The target is a flavodoxin-like domain-containing protein from Methanomicrobiales.

Target sequence: MKVLVVFFTWKGHTERLAHALARKLGTEAIRIEPVVDPGKHIGRMGLKALLGGKAEIKPIKRDMSDIDHLVIATPVWSGNLPPYTRQYLSDLSGCAGKNFSVLAEMGGSGAARVIQKAREILEAEGMEFVASIVTVEKDVEEGRFDTILDEFAEKVQAG

Starting minibinder sequence: MDYVAVIIIYEDSQDVDLAPDIEEGKKKAKELAEKAKKEGREVLVFLVKNLKTPIPEIREIKLS

Predicted complex (target, then binder):
């Protein structure tokens, strides 16, 4: 089984989670990168996320034909997918019959909605949902995520 | 319909609360700003007009 971990991060919390998960899965994590850094417009980009918007991302692997399981790791922006994550998921090809799992990193709320939005996009592209996990930013800041990532990695490997 | 969006900025993530009334939105924003200040987090407030249209109007509101 070949697993691919793909993530978006603003300030590095989701990156830490994605790299730790990739190590447990024996793979690497690849980063979704904005063409234009949101910078001082981070709040307006959050509203764009709320409204279901997309934004341009740098070249990245989009063809899923040679993988069996996609893990998407994303923060929650205003109760929704960041526009960069939505862009990535919307651009995929070769998805039919492939598995996916979602890791959501949240402040205080919104992870369930983000997971559902990712499922809507990926299931429409023919992928099958396996597992999801929610992490809270405070736990990531304090390094409290190893056990729950072990459990999540086991679910990903079993799928 | 017009909303006031109150956004709390974390490192990677953002929380949002929507209020359909500008006075309720300002009150909620002040409460959240006080809590967020204790945690060292930024709170942003936006008036969002015409949310259901393809081009919503968005304006940042400064807390007084």

All structures and effects on binding described here are computed predictions, not measurements.

The first variant is Q14F. The binder's Q14 pairs its backbone with target V76 and S78, rests against W77, and hydrogen bonds to the S78 side chain and the I42 backbone. Q14F appears detrimental to predicted binding. F14 keeps the backbone pairing and lies against target I42, G46 and W77, but this packing probably fails to repay the lost side-chain hydrogen bonds.

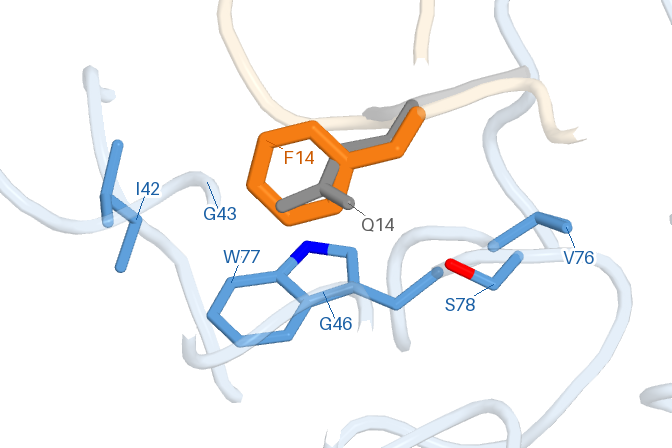
Q14F, with the old side chain in gray, the new one in orange, and target residues including I42, W77 and S78 in blue. These views use one predicted model apiece and draw its polar contacts as dashes; the text goes by what most predictions agree on, which may be fewer bonds.

R41H changes a binder loop residue that forms a salt bridge with target E141. Under R41H, predicted affinity holds steady. H41 makes no lasting contact with the target, which suggests that the bridge contributes little. The starting design stays in place.

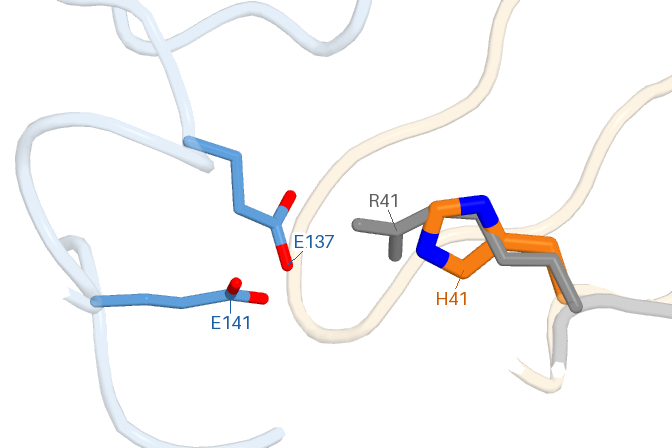
R41H with target E137 and E141.

Q14Y replaces the glutamine that bonds to target I42, V76 and S78. As a variant of the starting design, it is predicted to be a far weaker binder. The complex cannot be modelled reliably, so there are no new contacts to read. Taken with Q14F, the result suggests that an aromatic ring fits poorly here.

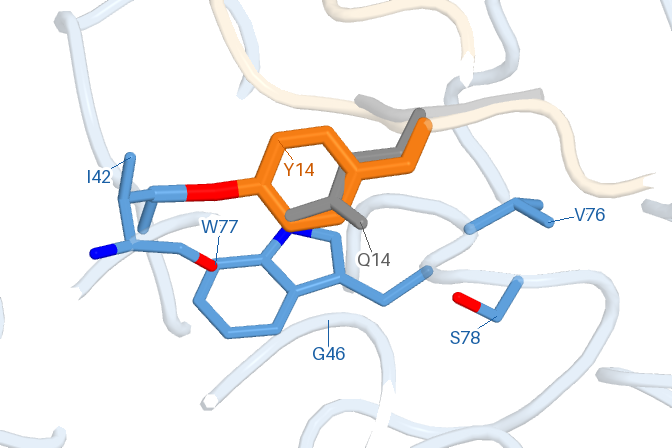
Q14Y with target I42, G46, V76, W77 and S78.

The next variant combines E11D with Q14Y. The binder's E11 lies against target K11 and H13 and bonds through its backbone to E137, while Q14 pairs with target V76 and S78. The combination appears highly detrimental to computed binding. Again no dependable pose emerges. Q14Y alone is enough to cause that, so the effect of the shorter acid is unknown.

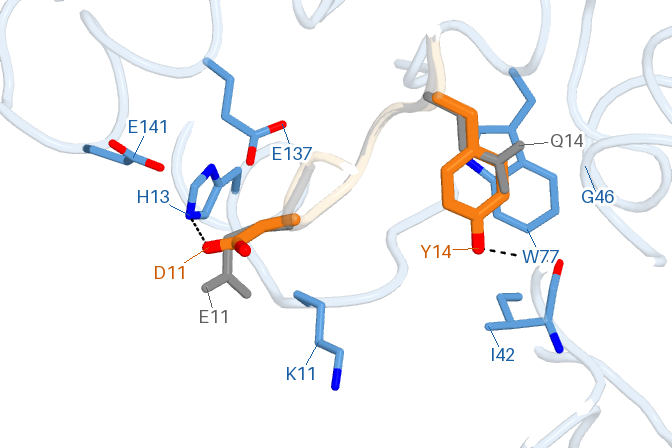
E11D and Q14Y with target K11, H13, I42, W77 and E137.

Y10T removes a binder loop ring that rests on target G107 and E137. Under Y10T, modelled affinity goes down. T10 hydrogen bonds to target E137, but nearby contacts rearrange: binder S13 trades its bond to target G107 for others, and binder Q14 loses its bond to the target S78 side chain. The ring may help seat the loop in a way that a small polar residue cannot.

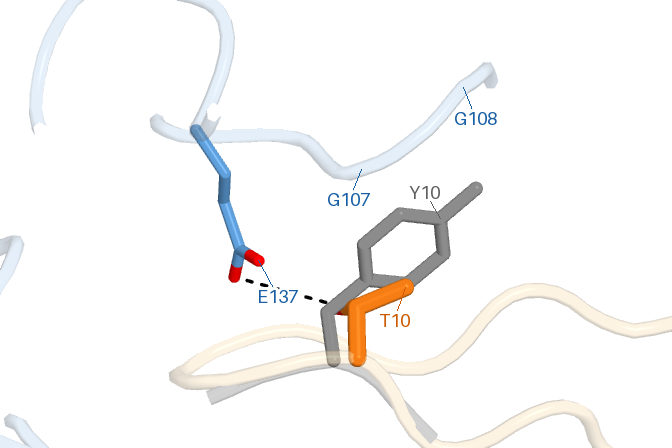
Y10T with target G107, G108 and E137.

S13D changes a serine that touches target M106 and hydrogen bonds to E137 and the G107 backbone. This variant is expected to bind more weakly than the starting design. D13 keeps the G107 bond but sits close to target E105 and E137, and binder Q14 and D15 each lose hydrogen bonding. The likely cost is replacing a hydrogen-bond donor with a negative charge between acids.

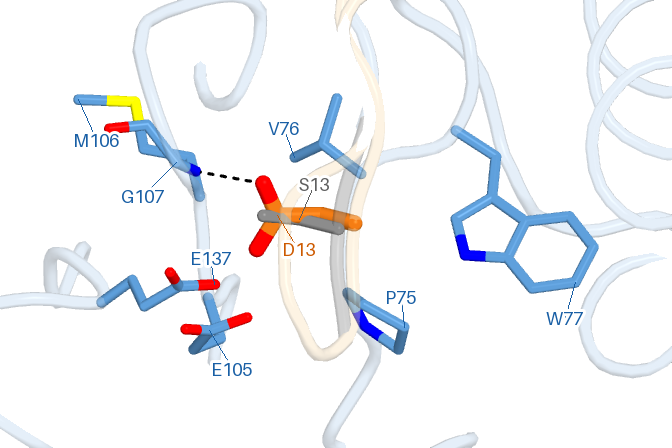
S13D with target E105, M106, G107 and E137.

D12L replaces an aspartate cradled by the target segment from T9 to T14, where it hydrogen bonds to both threonines and to the backbone of W10 through T14. The change appears severely detrimental to predicted binding. The binder finds no well-defined position. Backbone NH groups and hydroxyls make a good nest for an anion, and leucine would presumably leave them without a partner.

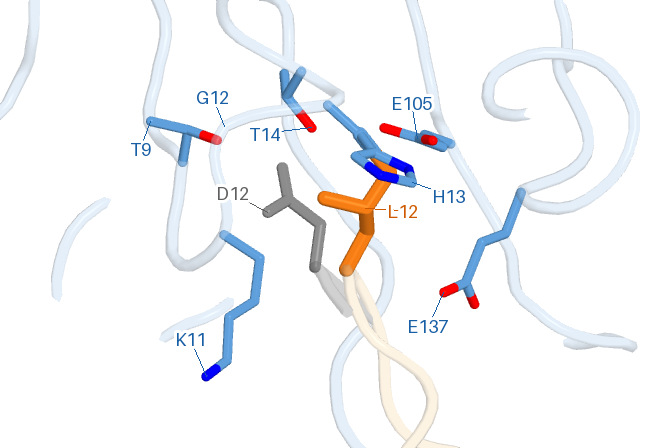
D12L with target T9, K11, G12, H13 and T14.

D12I and D15T come together. The binder's D12 fills that nest, and its D15 hydrogen bonds to the backbone of target G108 and S109. Under this pair, computed affinity drops sharply. No trustworthy complex is predicted. Isoleucine probably shares leucine's problem, though its effect cannot be separated from that of D15T.

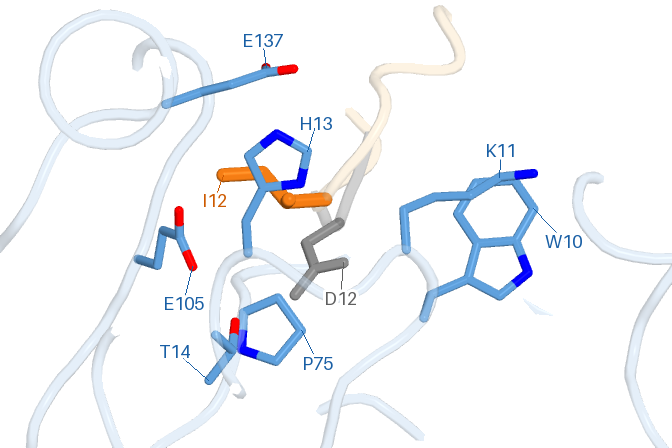
D12I with target W10, K11, H13 and T14.

V16A shortens a binder strand residue lying on target S78, and I22T changes a helix residue with no regular target contact. The variant is predicted to bind about as well as the starting design, and is not kept. A16 still reaches target S78, so a small side chain seems sufficient there.

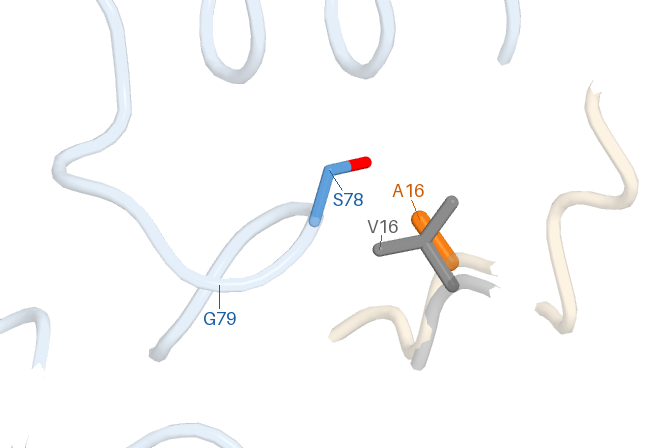
V16A with target S78 and G79.

A5M changes a strand residue that only grazes target L47, and D12T changes the aspartate held by target T9 to T14. Together they appear detrimental to modelled binding. M5 has no stable contact, while T12 gives up the hydrogen-bond network and lies against target P75 and E105 as the binder shifts. A neutral hydroxyl is probably a poor substitute for the carboxylate, although A5M may contribute.

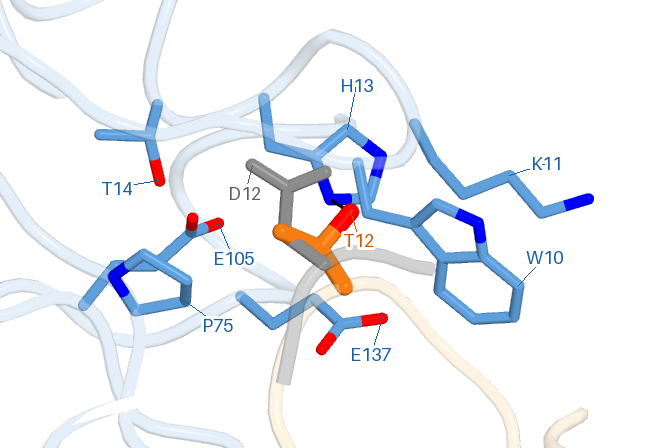
D12T with target K11, H13, T14, P75 and E105.

Q14S shortens the side chain that reaches target I42, W77 and S78. Under Q14S, predicted affinity goes up, making this the best design so far. S14 keeps the backbone pairing with target V76 and S78 and adds a hydroxyl bond to the S78 backbone. Binder I9, S13 and D15 gain contact with target I42, E105 and G107, respectively, though some other contacts lapse. A small polar residue may let this segment settle more snugly.

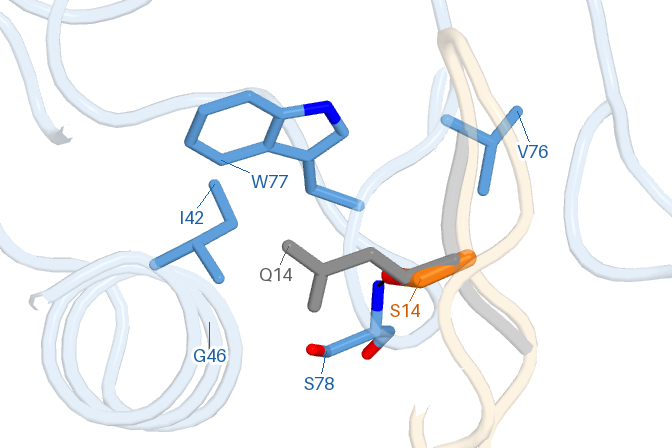
Q14S with target I42, V76, W77 and S78.

I7T and Y10R are added to the Q14S design, where binder I7 brushes target G46, L47 and S78, and binder Y10 rests on target G107. The variant is a much weaker predicted binder than the best design so far. T7 remains at the margin, R10 lies against target G107 and E137, and the newly gained contacts of binder I9 and S13 disappear. Losing a hydrophobic strand residue, the ring, or both could be responsible.

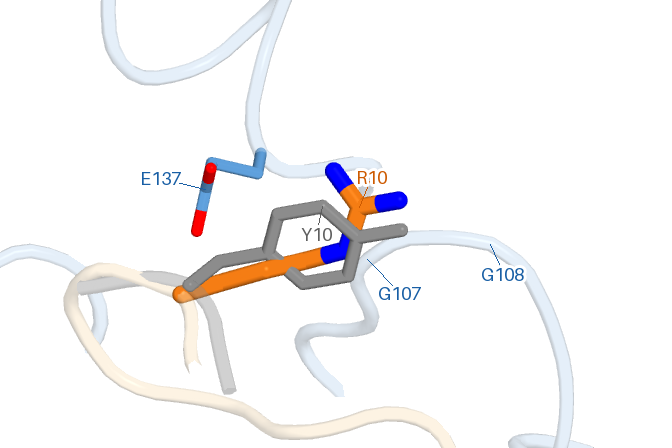
Y10R with target G107, G108 and E137.

S14Q restores glutamine in place of the serine bonded to the target S78 backbone, and R59E reverses the charge of a strand residue with no persistent target contact. The pair appears beneficial to computed binding and is carried forward. Q14 again touches target W77 and bonds to the S78 side chain. This design differs from the start only by R59E, so that change accounts for its advantage over the start. No direct contact explains why.

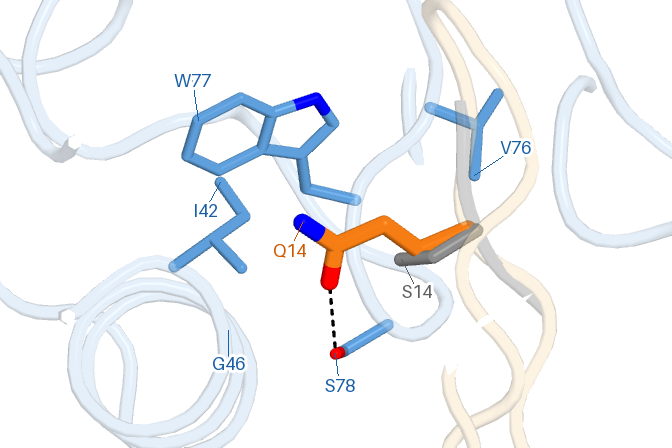
S14Q with target I42, V76, W77 and S78.

Q14S and D15S are made on the R59E design. Binder Q14 contacts target V76, W77 and S78, and binder D15 lies along target G107 and G108, bonding to the G108 and S109 backbone. Under these changes, expected affinity goes down. S14 keeps the backbone pairing, but S15 only skims the target. The missing aspartate bonds are a plausible cause, since Q14S alone helps in the starting background.

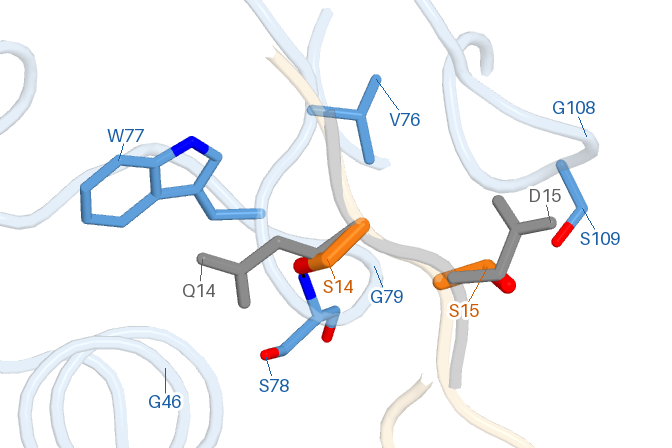
Q14S and D15S with target V76, W77, S78, G108 and S109.

I7V trims a side chain touching target S78, and D15G removes the one that holds the target loop from G107 to S109. This variant is modelled as a far weaker binder than the best design so far. Both new residues make only glancing contact with target S78, and binder I58 loses contact with target L47. Lost hydrogen bonds, glycine's flexibility and thinner packing may all contribute.

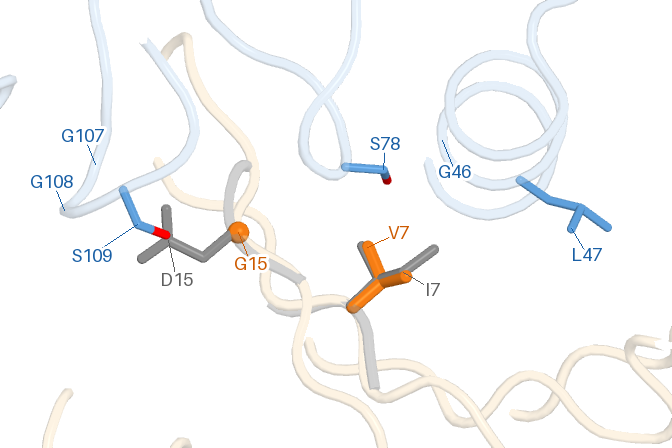
I7V and D15G with target L47, S78, G107, G108 and S109.

Y10K replaces the ring on target G107, and Q14S replaces the glutamine against target W77 and S78. The pair appears detrimental to predicted binding. S14 stays hydrogen bonded to target V76 and S78, but K10 hardly engages, and binder E11, S13 and D15 lose some packing. This fits a role for tyrosine in seating the loop, though Y10K is not tested alone.

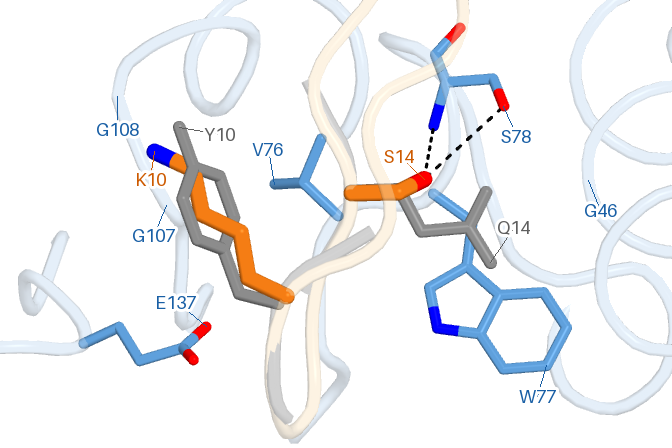
Y10K and Q14S with target V76, W77, S78, G107 and E137.

V4A and K26R change a binder strand residue and a helix residue, neither in regular contact with the target. Under this pair, computed affinity goes up, and both changes are kept. Neither new residue engages the target, but binder I7 now rests on target G46. A small adjustment within the binder's fold is possible, though the contacts do not show which change matters.

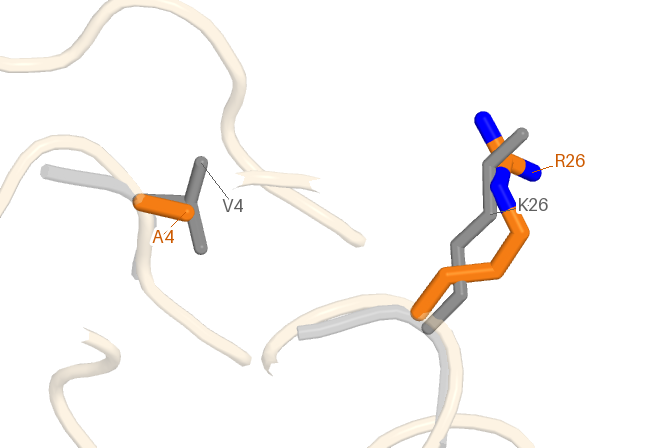
V4A and K26R, with no target residue near enough to draw.

I7A cuts back the side chain on target G46 and S78, and E42K reverses the charge of a binder loop residue with no lasting target contact. The variant is predicted to bind far more weakly than the best design so far. Neither new residue holds a contact, binder I58 leaves target G43, and binder Q14 loses its bond to the target S78 side chain. Lost bulk at position 7 is a likely cause, but E42K cannot be excluded.

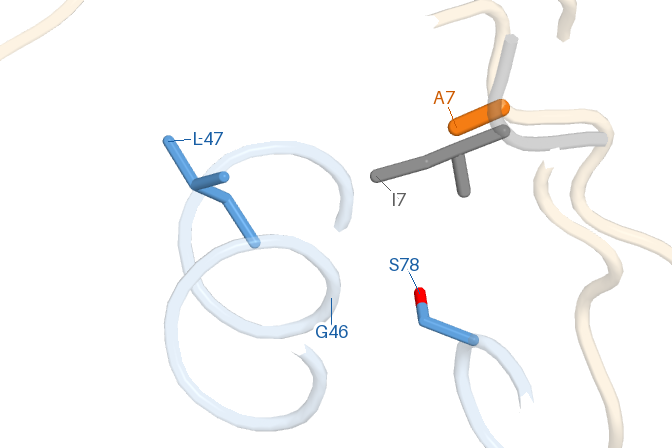
I7A with target G46, L47 and S78.

The best design overall carries V4A, K26R and R59E. It is predicted to bind far better than the start, with a confidently modelled interface.

Final sequence: MDYAAVIIIYEDSQDVDLAPDIEEGRKKAKELAEKAKKEGREVLVFLVKNLKTPIPEIEEIKLS

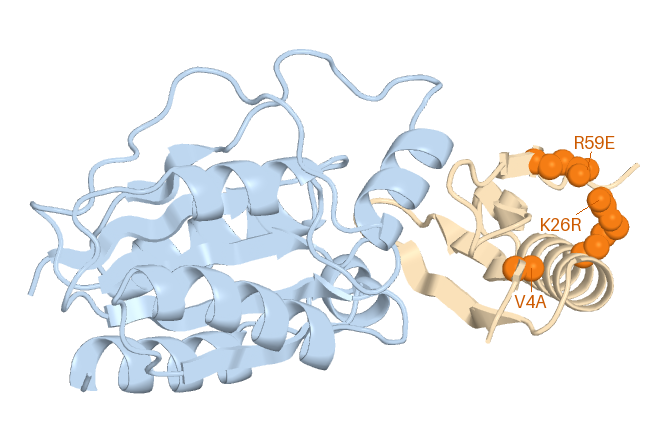
The final complex, with the target in pale blue, the binder in pale orange, and the side chains changed by V4A, K26R and R59E as orange spheres.

Against this target, the predictions favor a polar loop and short strand that bond extensively to the target's backbone. Binder position 12 prefers aspartate in the nest formed by target T9 to T14, and every variant with a neutral replacement fares worse. Position 13 suits serine, a small hydrogen-bond donor, over an acid beside target E105 and E137. Position 14 pairs with target V76 and S78 and accepts glutamine or serine, while aromatic rings are best avoided. Tyrosine is favored at position 10 against target G107, and aspartate at position 15 against target G108 and S109, the latter on evidence from paired changes only.

Beside this segment, the modelled complex places hydrophobic binder residues I7, I9, F46, V48, P56 and I58 on the target helix from I42 to L47. The predictions favor keeping isoleucine at position 7, since every variant that shrinks it fares far worse, though always alongside a second change. The R41 salt bridge and the bulk of binder V16 seem dispensable. The retained gains all come from residues without steady target contacts, so the predictions favor preserving the interface side chains while varying the scaffold around them.